# Designing a minibinder for excinuclease ABC subunit C

An arginine on a helix, side by side with a second, marks this site on excinuclease ABC subunit C from Bacteroidota. More basic residues surround it, along with tyrosines, a leucine and a glutamate.

Target sequence, possibly a single domain: MEIGVYILYCRNERFYVGSTNDLERRIFSHQNGYVKATKNILPIKLVAFIPCSDLKSARQFEYKIKKMKSRKYTEQLVLEYAV

Starting minibinder: QEENKLKKLELALKLIEKVIEKMKKYLKKNNDEDIDDDDAKYIMLEFQDEVLKEEYKKRKDEYSEKDFEIIYDMNKDFVEDNYTPEELKKIFLQ

Co-folded model of the target and the binder:
């Protein structure tokens, strides 16, 4: 059970950024089409994971990444935290 | 077991109602009908954290902090699984 921010690469060639306290469970949900935001852009691939100390920190970092609205910044995170 | 999960789910649903009420108040007070989707989600999650902390203080003889972390995660996932940000804003602006 891993807490942090995850980054998915999706069929539409865009990244999806999320946060979780259980990475394995959350990726399973995406892959099986249970998540409304990504079900229409499957398949997805986990490309990065940024460990965080707690859910609040993960949520705050997810928000920061989304507010940047910068593919370049997201790509830099993927290079640094590649799985 | 299933009874423990059901109790947690019932509490989670009750707490969601409180979060929606806080969100509606916030949007009305700030006159922010054009709030960005990501901002709205973040503020909603801050209210969820606030509500859970309040309930934890009231119920710490019944539930552990770990139980409330599970309830938080259940609420967050439920919302993300079933609603787009646009749909959530419609609920908050009713």
């Amino acid at each position: 059970m891993e807490i942090g921010v995850y980054i998915l690469y999706c069929r539409n060639e865009r990244f999806y950024v999320g946060s979780t306290n259980d990475l394995e469970r959350r990726i399973f949900s995406h892959q099986n089409g249970y998540v409304k935001a990504t079900k229409n852009i499957l398949p997805i691939k986990l490309v990065a994971f940024i460990p965080c100390s707690d859910l609040k920190s993960a949520r705050q970092f997810e928000y920061k990444i989304k507010k940047m609205k910068s593919r370049k910044y997201t790509e830099q995170l993927v290079l640094e935290y590649a799985v | 077991q299933e009874e423990n999960k059901l109790k947690k789910l019932e509490l989670a649903l009750k707490l969601i109602e409180k979060v929606i009420e806080k969100m509606k108040k916030y949007l009305k007070k700030n006159n922010d009908e054009d709030i960005d989707d990501d901002d709205a989600k973040y503020i909603m999650l801050e209210f969820q954290d606030e509500v859970l902390k309040e309930e934890y203080k009231k119920r710490k003889d019944e539930y552990s902090e770990k139980d409330f972390e599970i309830i938080y995660d259940m609420n967050k996932d439920f919302v993300e699984d079933n609603y787009t940000p646009e749909e959530l804003k419609k609920i908050f602006l009713q």

All structures and binding effects here are predictions from computer-built interfaces, with nothing measured. Each trial edits the binder and is compared with the best design so far.

## Trial 1: Positions 46, 76 and 87

What follows from p.Glu46Asp/p.Lys76Leu/p.Glu87Arg? Binder Glu46 has no stable contact, Lys76 hydrogen-bonds to target Ser19, and Glu87 forms a salt bridge with target Lys36.

Predicted affinity decreases sharply, and the binder cannot be placed reliably. Leucine cannot make the hydrogen bond and arginine may repel target Lys36, but their effects are not separable.

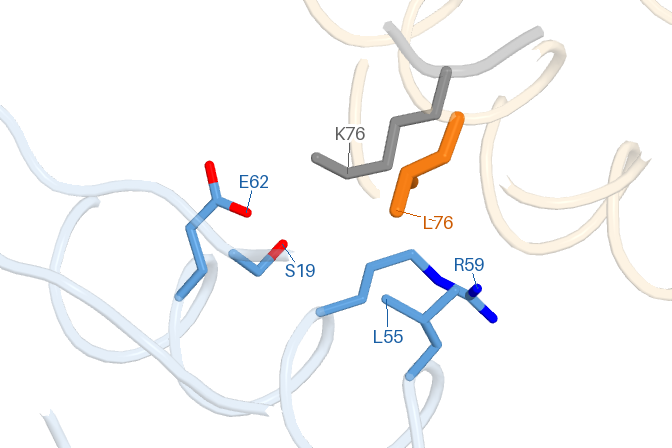
Binder p.Lys76Leu overlaid on the earlier pose near target Ser19 and Glu62, with the old side chain gray, the new orange and target residues blue. Each close-up shows one of several predicted models, with close polar atoms joined by dashes; some don't hold up in repeat predictions, and the text doesn't count them.

## Trial 2: Positions 80, 81 and 87

How does p.Glu80Leu/p.Asp81Met/p.Glu87Arg fare? Binder Glu80 and Asp81 both pair with target Arg26, although Glu80 also lies near the like-charged target Glu62. Glu87 pairs with target Lys36.

The calculation strongly disfavors the variant and finds no dependable pose. Stripping these acids from a basic surface is the likely cause.

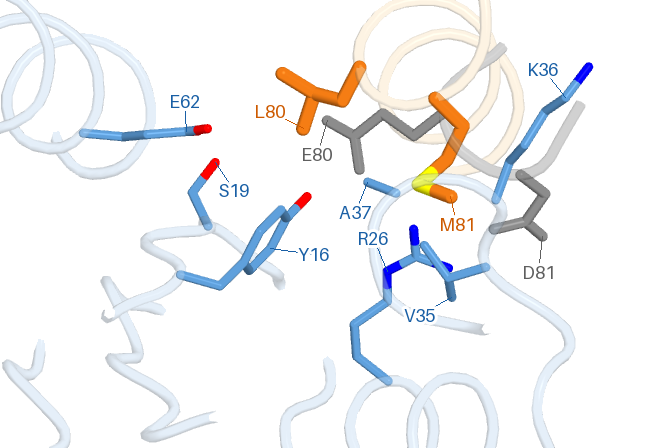
Binder p.Glu80Leu/p.Asp81Met overlaid on the earlier pose near target Arg26 and Lys36.

## Trial 3: Positions 42 and 73

What do the larger side chains of p.Tyr42Trp/p.Asp73Glu do? Binder Tyr42 rests against target Tyr63, while Asp73 grazes target Asn21, Arg25 and Leu55.

The pair is predicted to be tolerated, with no real gain, and is not kept. Trp42 spreads over target Arg59, Gln60 and Tyr63, and Glu73 meets target Asn21 and Leu55. Broader contact need not improve the prediction.

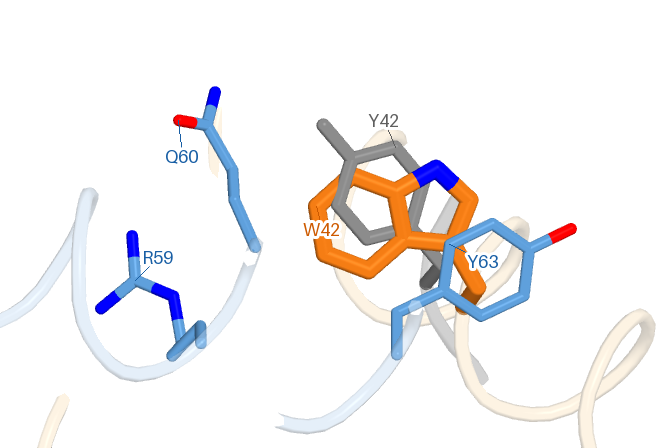
Binder p.Tyr42Trp beside target Arg59, Gln60 and Tyr63.

## Trial 4: Positions 73 and 77

What happens with p.Asp73Pro/p.Asp77Asn? Binder Asp73 touches the target only lightly, whereas Asp77 bridges target Arg25 and Arg26.

The modelled interaction gets much weaker and its geometry becomes uncertain. Asparagine lacks the charge for those bridges, and proline may distort the binder's third helix. Either could be responsible.

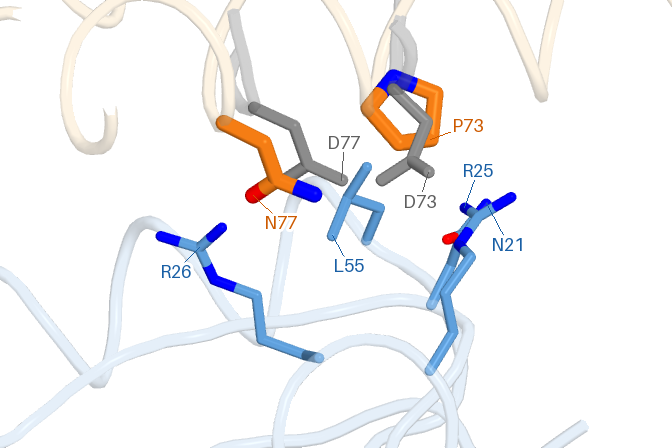
Binder p.Asp73Pro/p.Asp77Asn near target Asn21, Arg25 and Arg26.

## Trial 5: Positions 80, 81 and 82

What if charges are rearranged by p.Glu80Arg/p.Asp81Ser/p.Asn82Glu? Binder Glu80 and Asp81 pair with target Arg26, and Asn82 brushes target Lys36.

This is a far poorer predicted binder, with no trustworthy placement. Target Arg26 would lose two acidic partners and face another arginine, which the new glutamate apparently cannot offset.

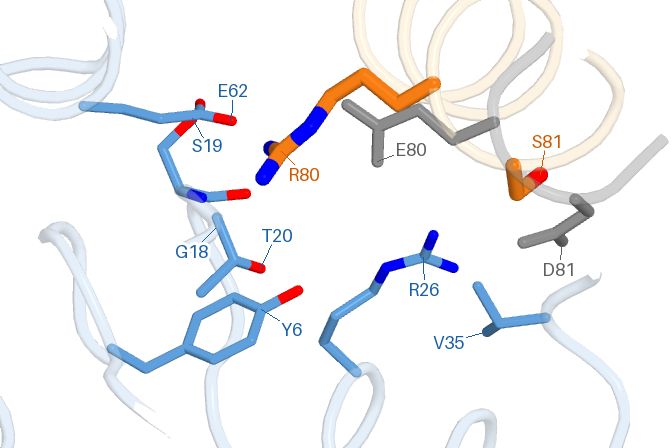
Binder p.Glu80Arg/p.Asp81Ser overlaid on the earlier pose near target Arg26 and Glu62.

## Trial 6: Position 69

Does p.Glu69Arg matter? Binder Glu69, in the third helix, has no lasting target contact.

The edit is predicted to be damaging, and the pose becomes unreliable. No lost contact explains this, though added positive charge may be unwelcome near a basic target.

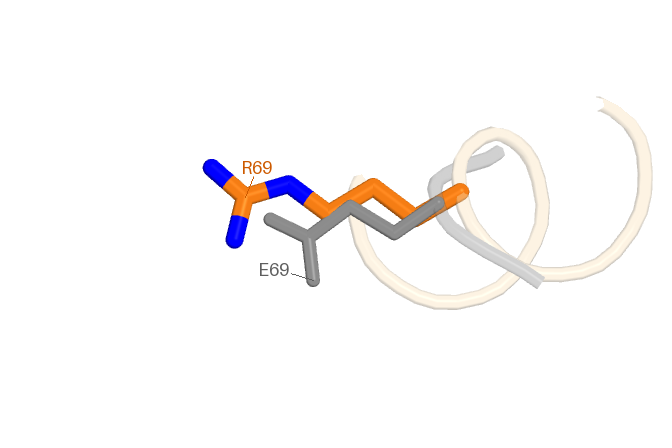
Binder p.Glu69Arg, with no target residue close enough to draw.

## Trial 7: Position 76

How does p.Lys76Tyr compare? Binder Lys76 donates a hydrogen bond to target Ser19.

Predicted affinity decreases, and no convincing pose emerges. This single edit suggests that a rigid, neutral ring is a poor substitute for a flexible, charged chain here.

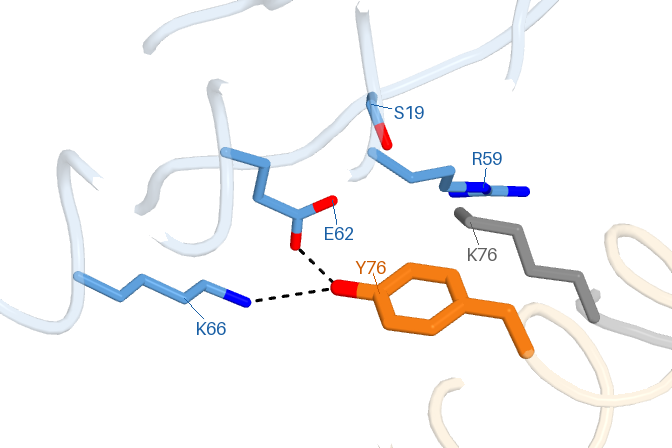
Binder p.Lys76Tyr near target Ser19, Arg59, Glu62 and Lys66.

## Trial 8: Position 41

What comes of p.Lys41Ala? Binder Lys41, in the second helix, sits close to target Lys66, another positive charge.

Predicted affinity increases greatly, and the edit is carried forward. Ala41 makes no stable contact, while binder Asp38 gains a salt bridge with target Arg14. Relieving repulsion probably lets this helix settle against the target.

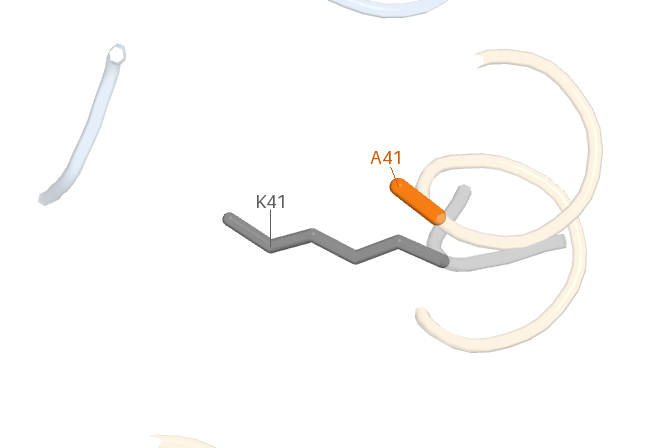
Binder p.Lys41Ala, with the old binder overlaid on the new pose and no target residue close enough to draw.

## Trial 9: Positions 46 and 73

What does p.Glu46Lys/p.Asp73Gln bring? In the current model, binder Glu46 leans on target Tyr63 and Asp73 on target Leu55.

The modelled interaction gets stronger, so both edits stay. Lys46 only skims target Tyr63, while Gln73 keeps the leucine contact and hydrogen-bonds to the backbone of target Ser19. That bond may help, but neither edit is tested alone.

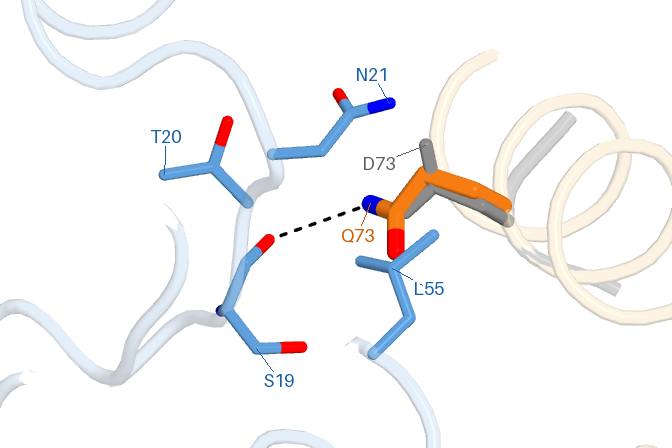
Binder p.Asp73Gln near target Ser19, Asn21 and Leu55.

## Trial 10: Positions 49, 69 and 76

How does p.Asp49Met/p.Glu69Asp/p.Lys76Arg perform? Binder Asp49 and Glu69 now both pair with target Arg59, and Glu69 also touches target Leu55 and Lys56. Lys76 pairs with target Glu62.

The calculation favors the set, which is retained. Met49 lies against target Arg59 and Tyr63. Asp69 and Arg76 preserve their salt bridges, though Arg76 approaches target Lys66. Binder Lys46 settles against target Tyr63, and Glu80 gains a hydrogen bond to target Tyr16 and contact with Ala37. Added packing with charge pairs maintained may explain the gain.

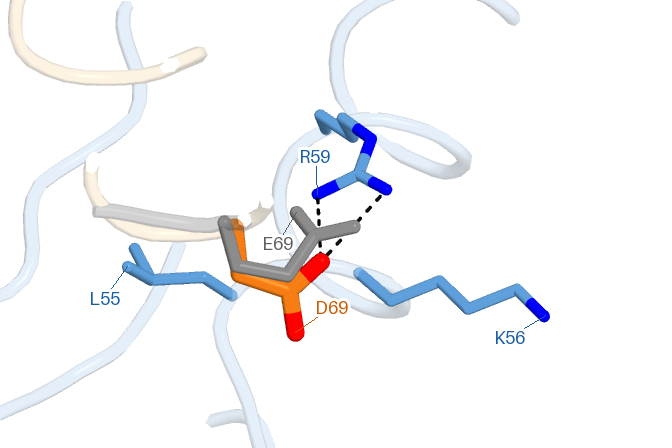
Binder p.Glu69Asp beside target Leu55, Lys56 and Arg59.

## Trial 11: Positions 39, 69 and 76

What do the neutral replacements p.Asp39Ala/p.Asp69Asn/p.Arg76Gln do? Binder Asp39, Asp69 and Arg76 form salt bridges with target Lys69, Arg59 and Glu62, respectively.

They are predicted to be very damaging. Ala39 hardly reaches target Lys69, Asn69 hydrogen-bonds to target Arg59, and Gln76 to target Ser19 and Glu62. Neutral hydrogen bonds seem unable to replace this set of charge pairs.

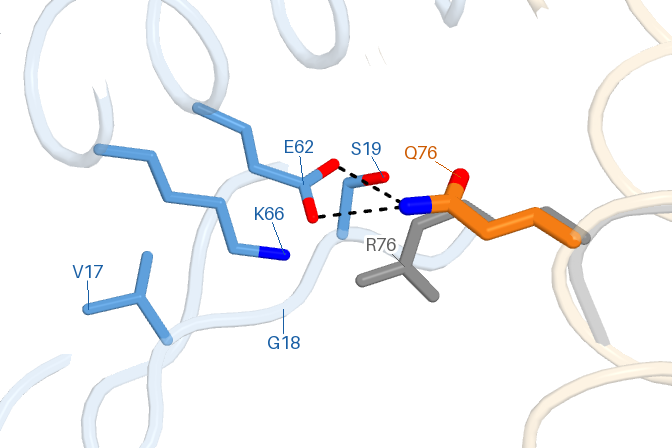
Binder p.Arg76Gln near target Ser19, Glu62 and Lys66.

## Trial 12: Positions 42 and 72

What happens when p.Tyr42Thr/p.Tyr72Asp replaces two rings? Binder Tyr42 contacts target Tyr63, Lys66 and Lys67, and Tyr72 lies against target Arg59.

The result is a better predicted binder and becomes the best design so far. Thr42 keeps the same neighbors, while Asp72 touches target Leu55 and takes over the Arg59 bridge from binder Asp69. Binder Asp77 regains its bridge to target Arg25, and Arg76 moves against target Arg59 despite their like charges. The binder's Glu65 bridge to target Lys56 and its Gln73 hydrogen bond disappear. An acid may suit Arg59 better than a ring does, though the edits share the credit.

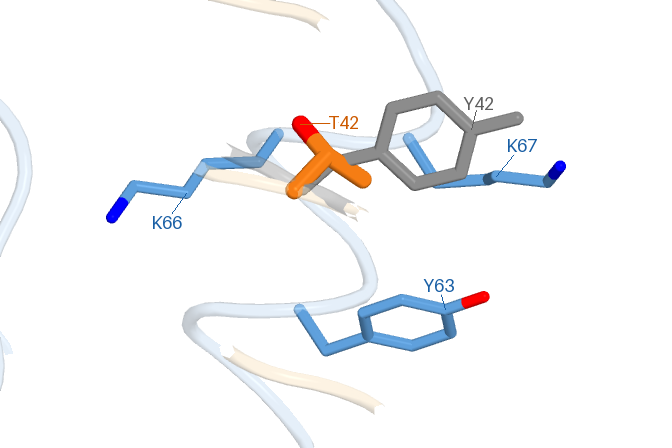
Binder p.Tyr42Thr beside target Tyr63, Lys66 and Lys67.

## Trial 13: Positions 70 and 90

Does p.Ile70Asp/p.Lys90Glu make a difference? Neither binder residue has a steady hold on the target.

Predicted affinity is essentially unchanged, and the edits are dropped. Neither new acid finds a partner, suggesting that negative charge needs the right placement to help.

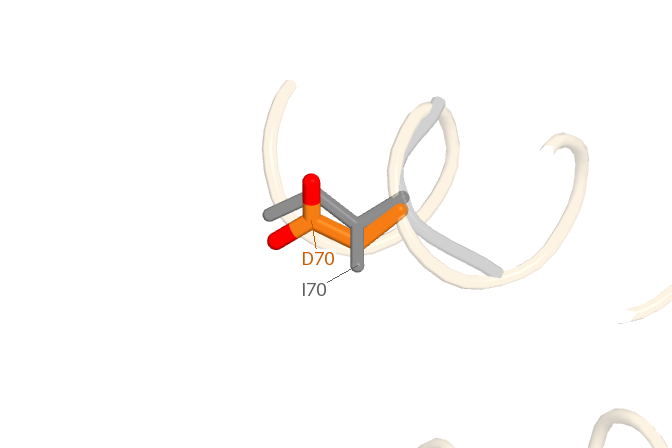
Binder p.Ile70Asp, with no target residue close enough to draw.

## Trial 14: Positions 35, 38 and 63

How do the conservative edits p.Ile35Met/p.Asp38Glu/p.Tyr63Phe fare? Binder Asp38 pairs with target Arg14, while the binder's loop residues Ile35 and Tyr63 make no stable target contact.

The modelled interaction gets weaker. Glu38 keeps the bridge and the other two remain unengaged, so the contacts leave this decline unexplained.

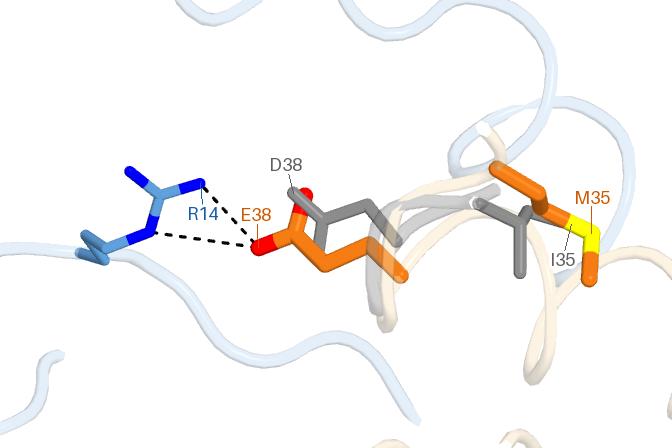
Binder p.Ile35Met/p.Asp38Glu, shown with target Arg14.

## Trial 15: Positions 73 and 81

What results from p.Gln73Leu/p.Asp81Gln? Binder Gln73 touches target Asn21. Asp81 pairs with target Arg26 and makes a backbone hydrogen bond with target Lys36.

Predicted affinity decreases steeply. Leu73 contacts target Asn21 and Leu55, but Gln81 loses both bonds and merely brushes target Tyr34 and Lys36. Binder Asp77 also loses its bridge to target Arg25. Disruption of the acidic cluster is the likelier cause.

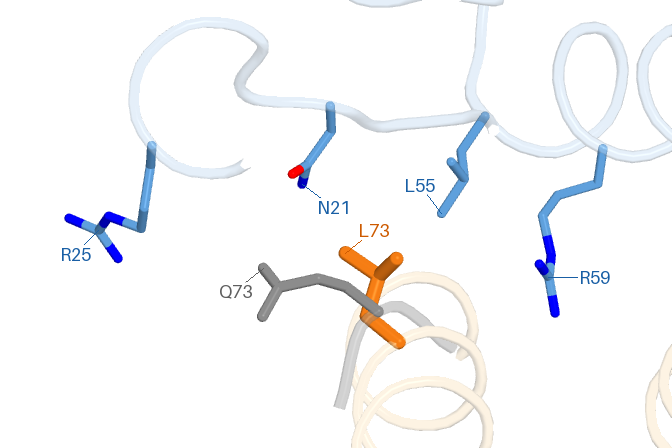
Binder p.Gln73Leu near target Asn21, Arg25 and Leu55.

## Trial 16: Positions 49 and 84

What is the effect of p.Met49Phe/p.Thr84Leu? Binder Met49 lies across target Arg59, Gln60 and Tyr63, and Thr84 rests on target Lys36.

The pair is heavily disfavored by the calculation. Leu84 keeps its contact, but Phe49 loses target Tyr63. Binder Thr42 leaves target Lys67, and Glu80 leaves target Ala37 and nears Glu62. The bulkier side chains may shift the whole fit.

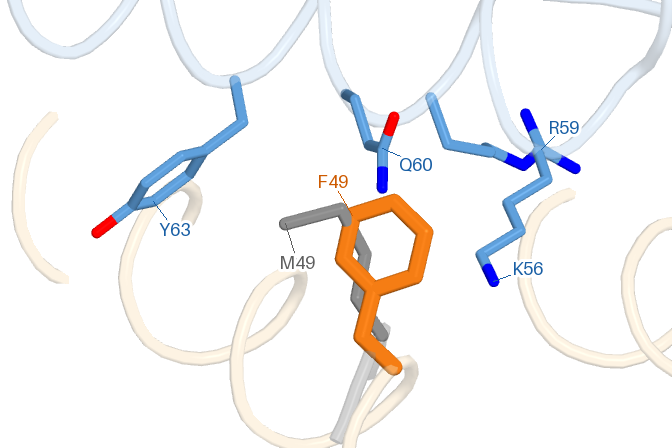
Binder p.Met49Phe near target Arg59, Gln60 and Tyr63.

## Trial 17: Positions 72 and 80

Where does p.Asp72Glu/p.Glu80Ile lead? Binder Asp72 pairs with target Arg59. Glu80 pairs with target Arg26, hydrogen-bonds to target Tyr16, and makes backbone hydrogen bonds with target Lys36 and Ala37.

The variant is a much poorer predicted binder, without a credible pose. Position 72 keeps its charge, so suspicion falls mainly on isoleucine, which can make neither of Glu80's side-chain bonds.

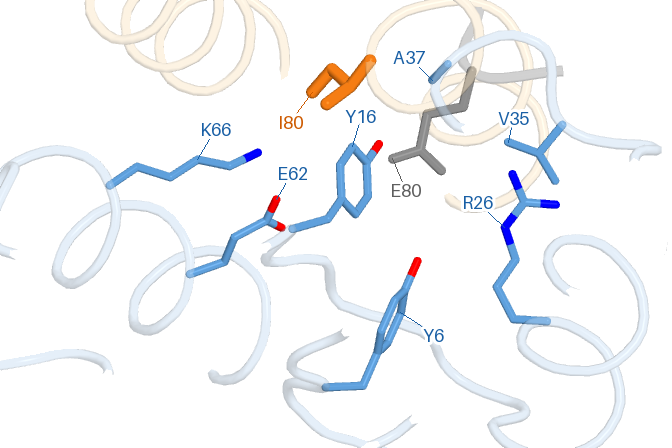
Binder p.Glu80Ile overlaid on the earlier pose near target Tyr16, Arg26 and Ala37.

## Trial 18: Positions 76 and 80

What if p.Arg76Glu/p.Glu80Leu moves the acid along the helix? Binder Arg76 pairs with target Glu62 but sits near target Arg59 and Lys66. Glu80 bonds to target Tyr16 and Arg26.

Predicted affinity decreases. Glu76 bridges target Arg26 and Arg59 but faces the like-charged Glu62. Leu80 touches target Val35, while binder Asp81 loses its bonds to target Arg26 and Lys36. The relocated acid apparently cannot make up for the original network.

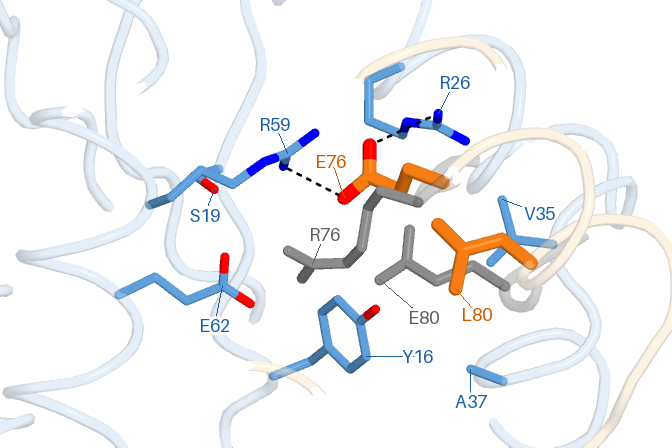
Binder p.Arg76Glu/p.Glu80Leu near target Tyr16, Arg26, Arg59 and Glu62.

## What this target wants from a binder

The best design comes from trial 12 and carries p.Lys41Ala/p.Tyr42Thr/p.Glu46Lys/p.Asp49Met/p.Glu69Asp/p.Tyr72Asp/p.Asp73Gln/p.Lys76Arg. It is a far better predicted binder than the starting design, and its interface is modelled with confidence.

Final sequence: QEENKLKKLELALKLIEKVIEKMKKYLKKNNDEDIDDDDAATIMLKFQMEVLKEEYKKRKDEYSEKDFDIIDQMNRDFVEDNYTPEELKKIFLQ

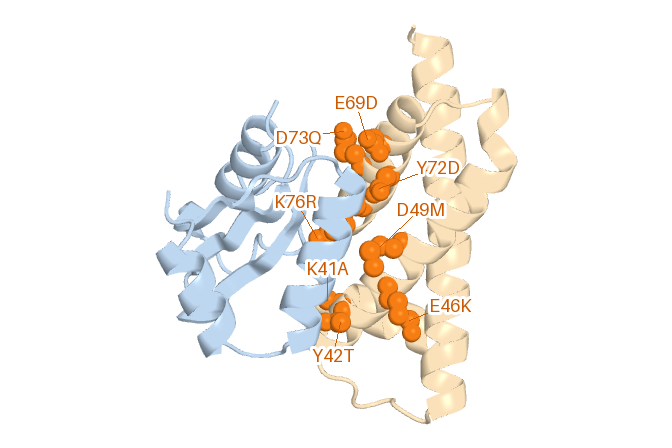
The final complex, with the target pale blue, the binder pale orange and side chains that differ from the start as orange spheres.

The predictions favor acids placed directly against the target's basic residues. Binder Asp77, Glu80 and Asp81 surround target Arg26, and every variant that replaces one of them fares worse, although always alongside other edits. Further bridges join binder Asp72 to target Arg59, Asp38 to target Arg14, Asp36 and Asp39 to target Lys69, and Glu87 to target Lys36.

Binder position 76 is the exception, where the predictions favor a long basic side chain facing target Glu62. Around target Tyr63, they favor a surface built from binder Thr42, Leu45, Lys46 and Met49, with no sign that larger rings help. Small, neutral Ala41 gives the clearest predicted gain from a single edit.

The calculations argue against lysine at binder position 41 near target Lys66, arginine at 69, tyrosine at 76, and trading paired acids for neutral or hydrophobic side chains.